The target is the exodeoxyribonuclease 7 small subunit from Dethiosulfovibrio.

Target sequence: MRFSEKMTLLEEIVHKLETEKLPLEDSLELFERGISLVSEAKGFLSEAEQRISMVTDKGQEPVILEGVTEDGGR

Starting nanobody, numbered sequentially: QVQLQESGGGLVQAGDSLRLSCTTSGSTSSILIYGWFRQAPGEEREFGASILISGTTDYADSVKGRFTISRDNAKNTVYLQMNSLKAEDTAVYYCAASTDPELRRPEDARYWGQGTQVTVSS

Modelled complex:
Amino acid sequence: MRFSEKMTLLEEIVHKLETEKLPLEDSLELFERGISLVSEAKGFLSEAEQRISMVTDKGQEPVILEGVTEDGGR
Amino acid sequence: QVQLQESGGGLVQAGDSLRLSCTTSGSTSSILIYGWFRQAPGEEREFGASILISGTTDYADSVKGRFTISRDNAKNTVYLQMNSLKAEDTAVYYCAASTDPELRRPEDARYWGQGTQVTVSS
Repeated sequence: MRFSEKMTLLEEIVHKLETEKLPLEDSLELFERGISLVSEAKGFLSEAEQRISMVTDKGQEPVILEGVTEDGGR
Repeated sequence: QVQLQESGGGLVQAGDSLRLSCTTSGSTSSILIYGWFRQAPGEEREFGASILISGTTDYADSVKGRFTISRDNAKNTVYLQMNSLKAEDTAVYYCAASTDPELRRPEDARYWGQGTQVTVSS
């Protein structure tokens, strides 16, 4: 799943939790899914930061930082 | 465990309007997006429109500006308002839903309705 897709999924989960009256078990399940997505997103950003540091440390000419750019470009 | 039931199809003339409804029921807590696909005879199901539960919409180029998707959460119903209908819009229209926030390809849908026929005569 692309980073932008994870963010959209998280935003929709939060919206549903904020706006719908869900049974407690369903709310907990959806919340747990949201927590898992936060963990995955943190891992992705950490990996992207590491890749950016590798390019900078090699002294390459500036490159558009794409590790955190939006998915799908189009 | 999720049921989608379309209604509102029928025979209309080119230029007419028609509103489709999709009643949703069952275990809908995990659904994040609803949409409409359509299938003309001899063709594959193609994307028409989608709506995230937050209200963000998406449309196929072929229907943009003529079709409007909307959702009424209180009534558990997703609508497709179809204006300026053309003969090319003749198809079986399917309501679809997914637990992921993408619903552009038939493979993205987790749940499908039975379909409702729309026939546009010129």

Every structure here, and every effect on binding, comes from computation rather than experiment.

## Mutant 1: positions 52 and 53

We begin in the nanobody's CDR2 loop, with Leu52Phe and Ile53Arg. Leu52 rests against the target's Glu12, while Ile53 hydrogen-bonds to that glutamate through its backbone and touches His15 and Lys16. The pair is predicted to diminish binding sharply. No reliable pose emerges; the larger side chains may not fit, but we cannot separate their effects.

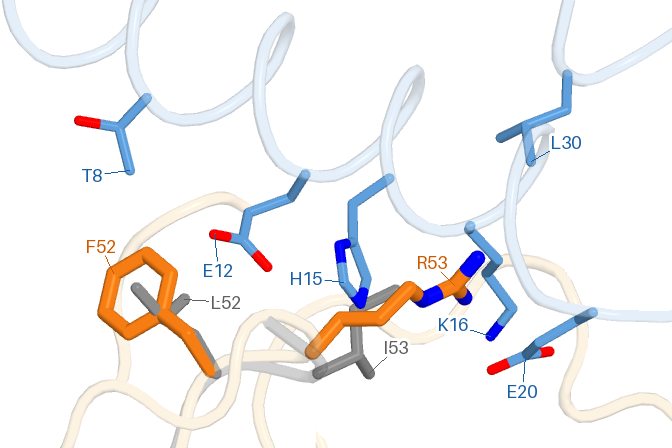
Leu52Phe and Ile53Arg laid onto the earlier pose near the target's Glu12, His15 and Lys16, with old side chains gray, new ones orange and target residues blue. Each close-up shows one of several predicted models, with close polar atoms joined by dashes; the text goes by what most predictions agree on, which may be fewer bonds.

## Mutant 2: positions 28 and 29

Now consider Thr28Asp and Ser29Asn in CDR1. Both original residues make backbone hydrogen bonds to the target's Lys16, and Ser29 also bonds to its Asp26. These replacements are predicted to destabilize the complex. The pose is uncertain, though an added negative charge near Asp26 could be unwelcome.

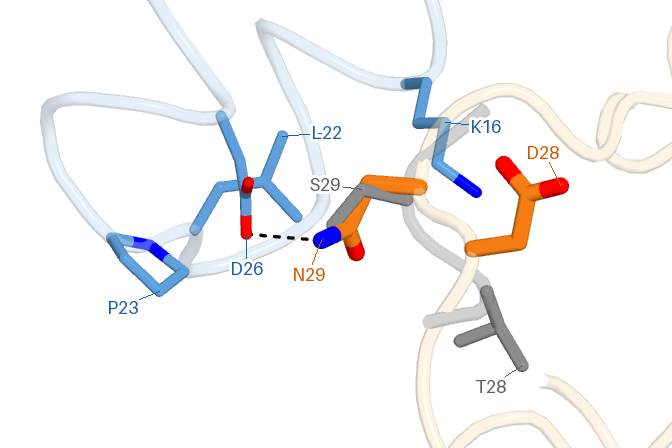
Thr28Asp and Ser29Asn near the target's Lys16 and Asp26.

## Mutant 3: positions 27 and 54

Ser27Arg changes a CDR1 residue with no lasting contact, and Ser54Thr a CDR2 residue that hydrogen-bonds to the target's Glu12 and touches His15. Together they are predicted to boost binding, and this becomes the running best.

The nanobody shifts. Arg27 forms a salt bridge with the target's Asp26 and touches Pro23, while Thr54 settles against Thr8 and Leu9. Three CDR1 hydrogen bonds disappear, but the binder's Ser30, Leu32 and Ile53 gain contact with the target's Glu29, Arg33 and Leu9, respectively. Charge pairing and new packing probably outweigh the losses, though neither replacement can claim sole credit.

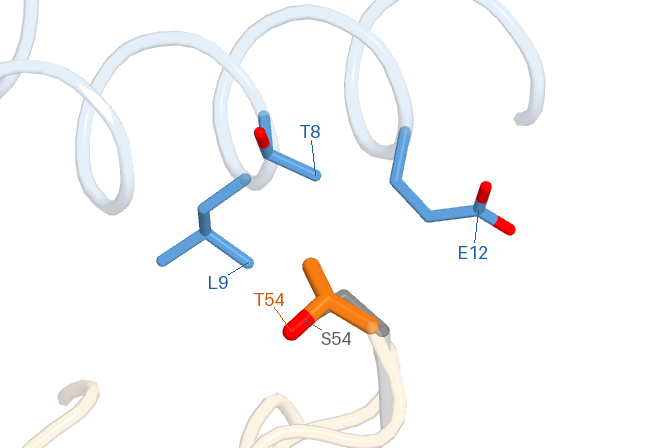
Ser54Thr beside the target's Thr8, Leu9 and Glu12, with the old binder laid onto the new pose.

## Mutant 4: positions 29 and 99

Next come Ser29Met and, in CDR3, Thr99Val. Ser29 contacts the target's Lys16 and Asp26, and Thr99 hydrogen-bonds to its Glu29 and Arg33. The complex is predicted to be strongly destabilized, with no dependable pose. Losing two hydroxyl groups beside acidic residues is a plausible cause.

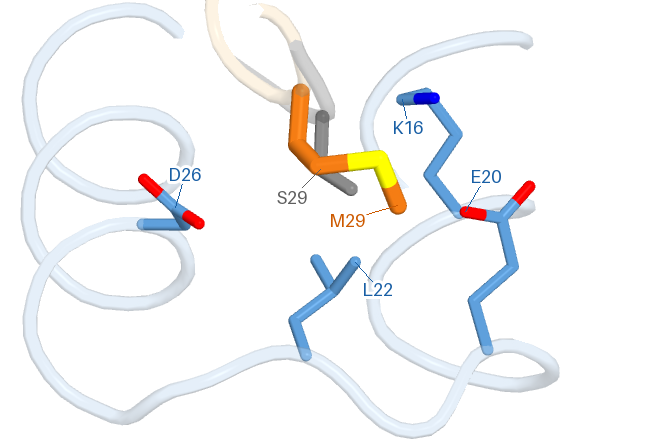
Ser29Met near the target's Lys16 and Asp26.

## Mutant 5: position 56

Thr56Ile alters a CDR2 residue that only grazes the target's Glu5. It is predicted to stabilize the complex, so we carry it forward. Isoleucine now packs against Glu5. Remember that glutamate has a hydrocarbon stretch beneath its charge, which a longer nonpolar side chain can probably cover.

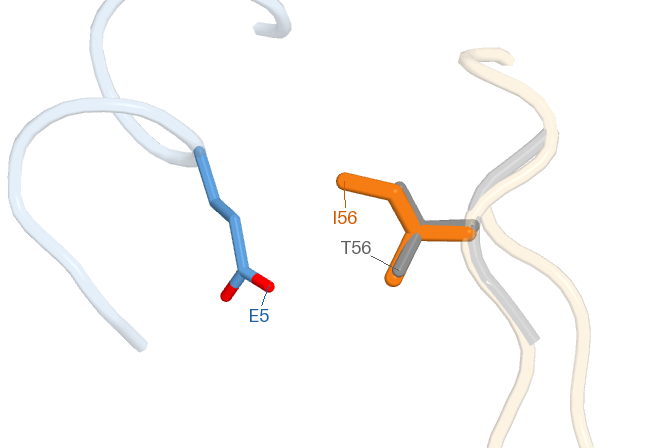
Thr56Ile beside the target's Glu5.

## Mutant 6: position 30

What about Ser30Trp, where the CDR1 serine lies against the target's Glu29 and Leu30? This is predicted to diminish binding greatly. Tryptophan touches Asp26 and Glu29, but the binder's Ser29 and Thr99 lose their packing against those same residues. The rigid ring seems to crowd out its neighbors.

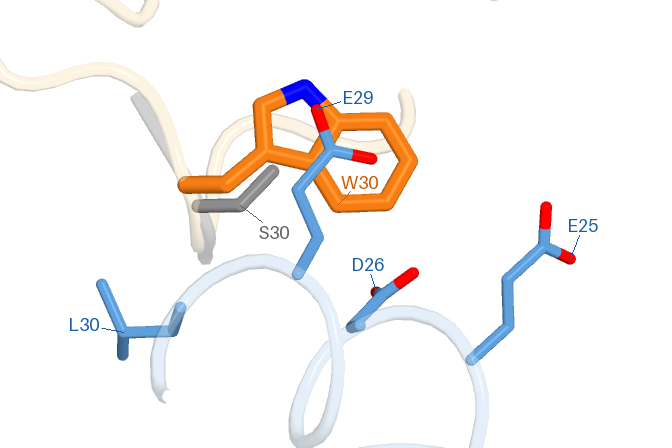
Ser30Trp near the target's Asp26, Glu29 and Leu30.

## Mutant 7: positions 27 and 53

Here we combine Arg27His with Ile53Arg. In the running best, Arg27 pairs with the target's Glu25 and Asp26, and Ile53 lies on its Leu9 and Glu12. The combination is predicted to destabilize the complex severely, and no trustworthy pose results. Either could be responsible: histidine is mostly uncharged, and arginine brings charge to a partly hydrophobic spot.

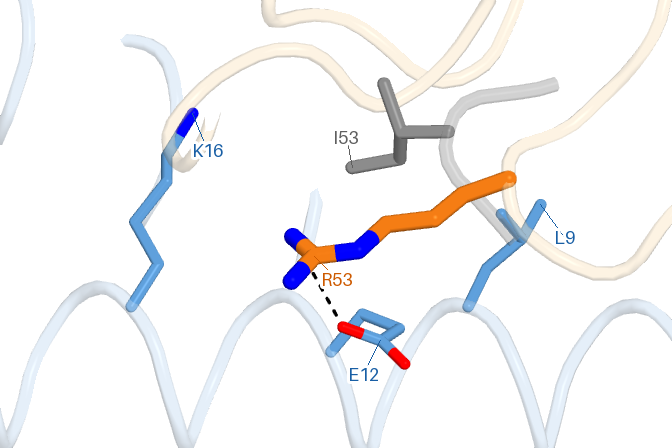
Ile53Arg near the target's Leu9, Glu12 and Lys16.

## Mutant 8: position 53

Ile53Phe changes only that contact with the target's Leu9 and Glu12. By itself, it is predicted to diminish binding steeply, leaving the pose unresolved. Phenylalanine is hydrophobic too, so the likely problem is size or shape.

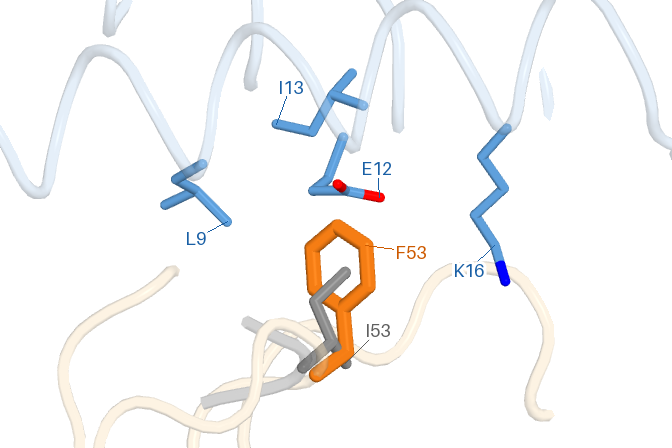
Ile53Phe near the target's Leu9, Glu12 and Ile13.

## Mutant 9: position 56

Ile56Leu swaps the side chain covering the target's Glu5 for its isomer. Binding is predicted to stay about the same, and we keep isoleucine. Leucine makes the same contact, suggesting that branching matters little here.

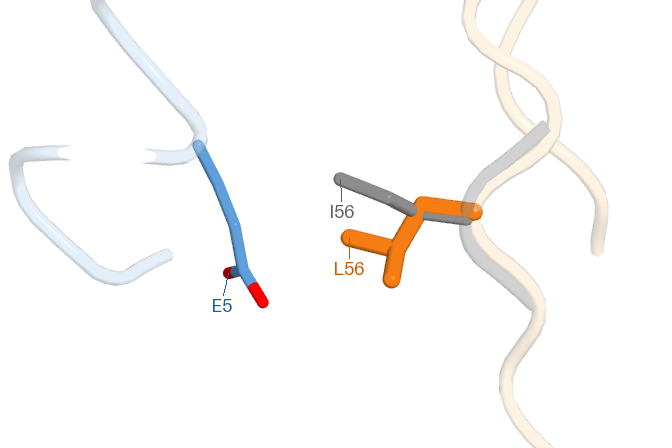
Ile56Leu beside the target's Glu5.

## Mutant 10: positions 32 and 56

Take Leu32Glu with Ile56Thr. Leu32, in CDR1, sits against the target's Ile13 and Arg33, and Ile56 against its Glu5. Binding is predicted to be greatly diminished, and the pose cannot be placed confidently. Ile56Thr undoes an earlier gain, while burying a carboxylate beside Ile13 probably costs more than Arg33 could repay.

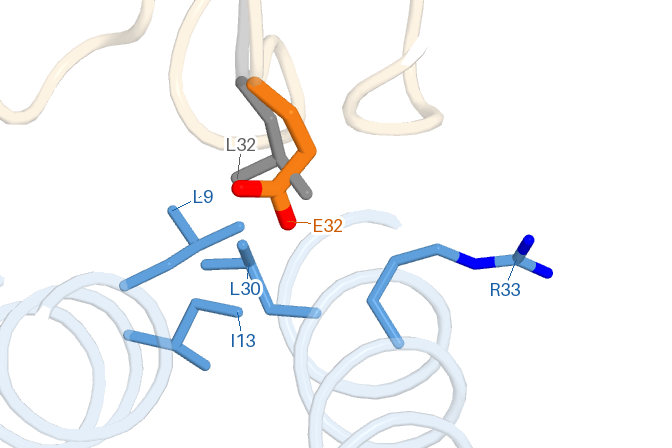
Leu32Glu laid onto the earlier pose near the target's Leu9, Ile13 and Arg33.

## Mutant 11: positions 27 and 100

Arg27Ala and Asp100Glu both concern salt bridges: Arg27 with the target's Glu25 and Asp26, and CDR3's Asp100 with its Arg33. The mutant is predicted to destabilize the complex. Glu100 keeps its bridge and adds packing, whereas Ala27 makes no consistent contact, so the missing arginine is the likelier cause.

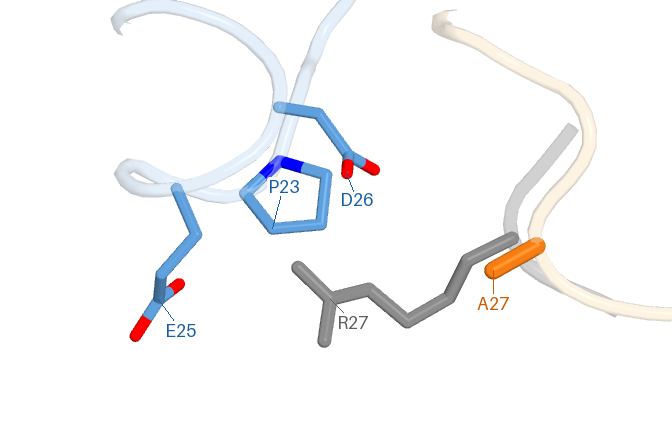
Arg27Ala near the target's Glu25 and Asp26.

## Mutant 12: positions 29 and 30

We turn to Ser29Asn with Ser30Arg. The first serine contacts the target's Lys16 and Asp26, the second its Glu29 and Leu30. Binding is predicted to be essentially unchanged, so the running best stands.

Asn29 touches the target's Leu22 and hydrogen-bonds to Asp26, and Arg30 forms salt bridges with Asp26 and Glu29. However, the Lys16 bond and Leu30 contact vanish, perhaps cancelling the gains.

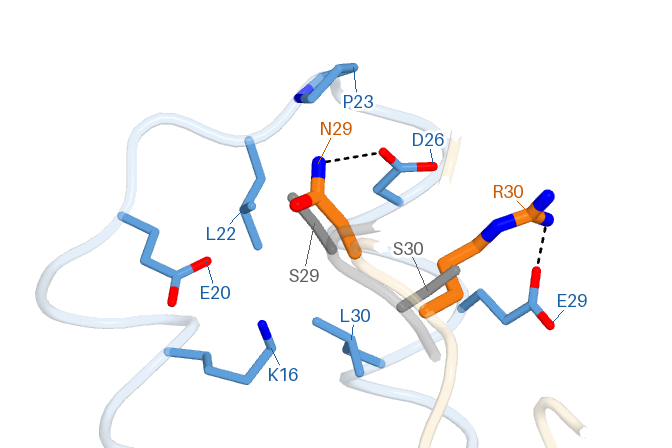
Ser29Asn and Ser30Arg near the target's Lys16, Leu22, Asp26, Glu29 and Leu30.

## Mutant 13: positions 29 and 53

Ser29Thr adds a methyl group beside the target's Lys16 and Asp26, and Ile53Tyr replaces the side chain on its Leu9 and Glu12. They are predicted to destabilize the complex heavily, without a credible pose. Given the phenylalanine result, tyrosine is the natural suspect, though threonine may contribute.

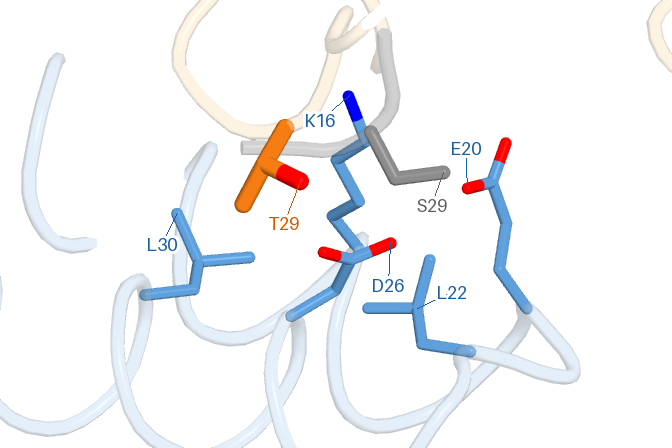
Ser29Thr near the target's Lys16, Leu22 and Asp26.

## Mutant 14: positions 56 and 110

Now we pair Ile56Phe with Arg110Leu. Ile56 covers the target's Glu5, and Arg110, in CDR3, forms a salt bridge with its Glu29. The pair is predicted to boost binding, giving a new running best.

Phe56 spans the target's Glu5 and Thr8, while Leu110 has no persistent contact. The broader ring plausibly outweighs the lost bridge, but neither replacement is tested alone.

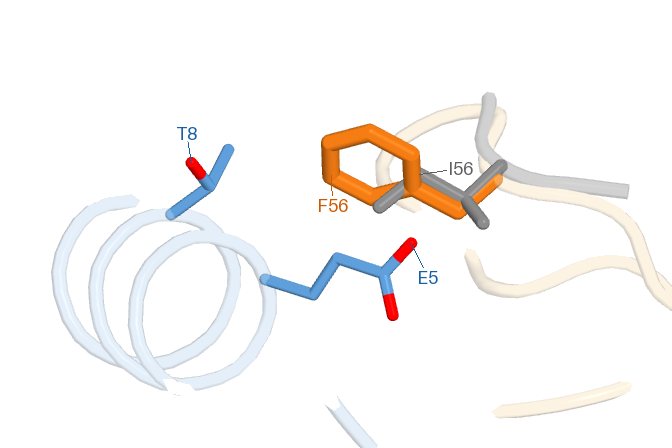
Ile56Phe beside the target's Glu5 and Thr8.

## Mutant 15: positions 32 and 99

Leu32Val shortens a side chain nestled among the target's Leu9, Ile13 and Arg33, and Thr99Trp enlarges one that hydrogen-bonds to its Glu29. This is predicted to diminish binding drastically. Valine only brushes the hydrophobic patch, tryptophan touches Glu29 without the hydrogen bond, and the binder's Ser30 loses the target's Leu30. Both looser packing and the missing bond could matter.

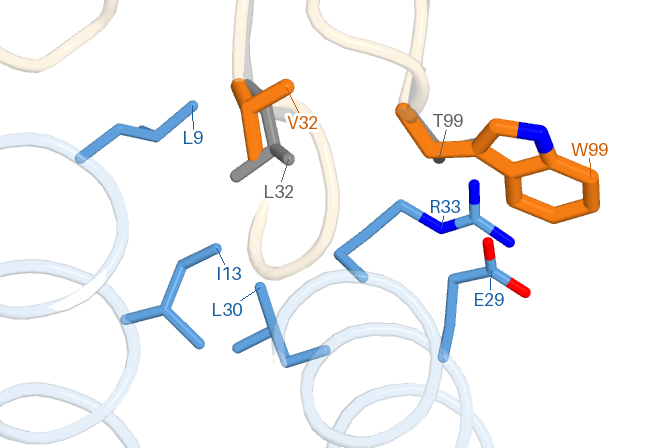
Leu32Val and Thr99Trp near the target's Leu9, Ile13, Glu29, Leu30 and Arg33.

## Mutant 16: position 101

Pro101Lys replaces a CDR3 proline resting on the target's Met1 and Leu9. The complex is predicted to be destabilized. Lysine keeps Met1, reaches Leu37 and forms a salt bridge with Glu40, yet both it and the binder's Leu32 lose the target's Leu9. That packing, and perhaps proline's rigidity, appears worth more than the bridge.

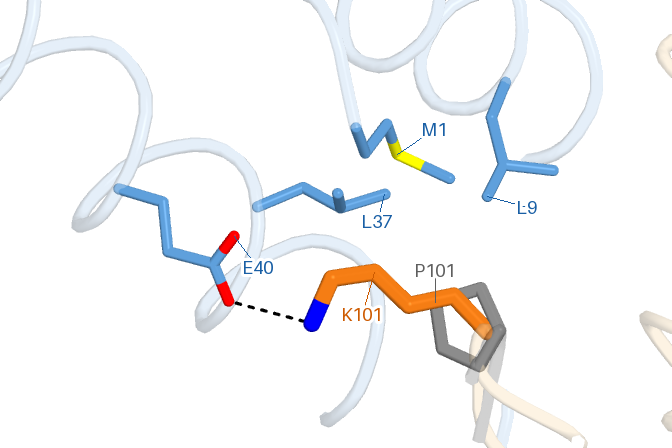
Pro101Lys near the target's Met1, Leu9, Leu37 and Glu40.

## Mutant 17: positions 27 and 56

Arg27Ser and Phe56Thr restore two starting residues, where arginine pairs with the target's Glu25 and Asp26 and phenylalanine covers its Glu5 and Thr8. They are predicted to destabilize the complex by a wide margin. Ser27 scarcely reaches Asp26, and Thr56 scarcely reaches Glu5, so both seem too short.

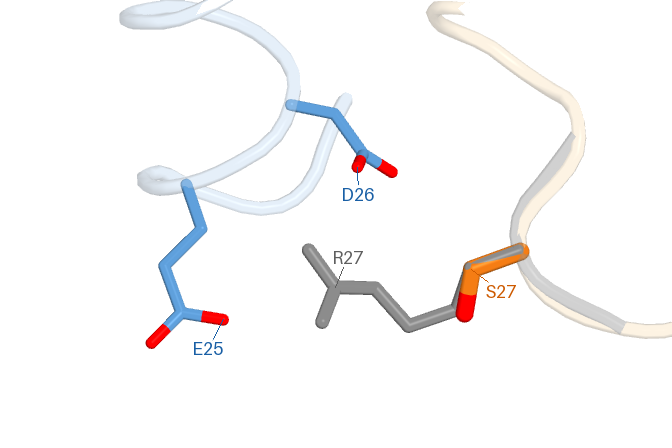
Arg27Ser near the target's Glu25 and Asp26.

## What the predictions favor

The overall best is mutant 14, which carries Ser27Arg, Ser54Thr, Thr56Phe and Arg110Leu. It is predicted to bind far more strongly than the starting nanobody, with moderate confidence in the modelled interface.

Final sequence: QVQLQESGGGLVQAGDSLRLSCTTSGRTSSILIYGWFRQAPGEEREFGASILITGFTDYADSVKGRFTISRDNAKNTVYLQMNSLKAEDTAVYYCAASTDPELRRPEDALYWGQGTQVTVSS

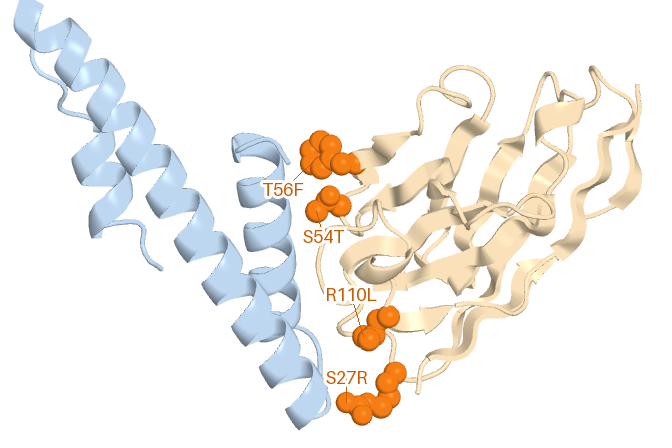
The final complex, with the target pale blue, the binder pale orange and side chains that differ from the start as orange spheres.

So what does this target want? The predictions favor close-fitting coverage of the helical surface around its Leu9 and Ile13, supplied by the binder's Leu32, Ile53 and Pro101, with Thr54 alongside. Binder position 56 suits a sizeable nonpolar side chain over the target's Glu5, with phenylalanine also reaching Thr8.

Around that patch, they favor complementary polar groups: Arg27 for the target's Glu25 and Asp26, an acid at binder position 100 for Arg33, and Thr99 for Glu29. Small serines suffice at binder positions 29 and 30, although asparagine and arginine together do about as well.

The predictions argue against tryptophan at binder position 30 and aromatic rings or arginine at 53. On evidence from paired replacements, they also discourage shortening or charging Leu32, and giving up Arg27 or the hydroxyl of Thr99. Above all, avoid trading the packing on the target's Leu9 for an extra salt bridge.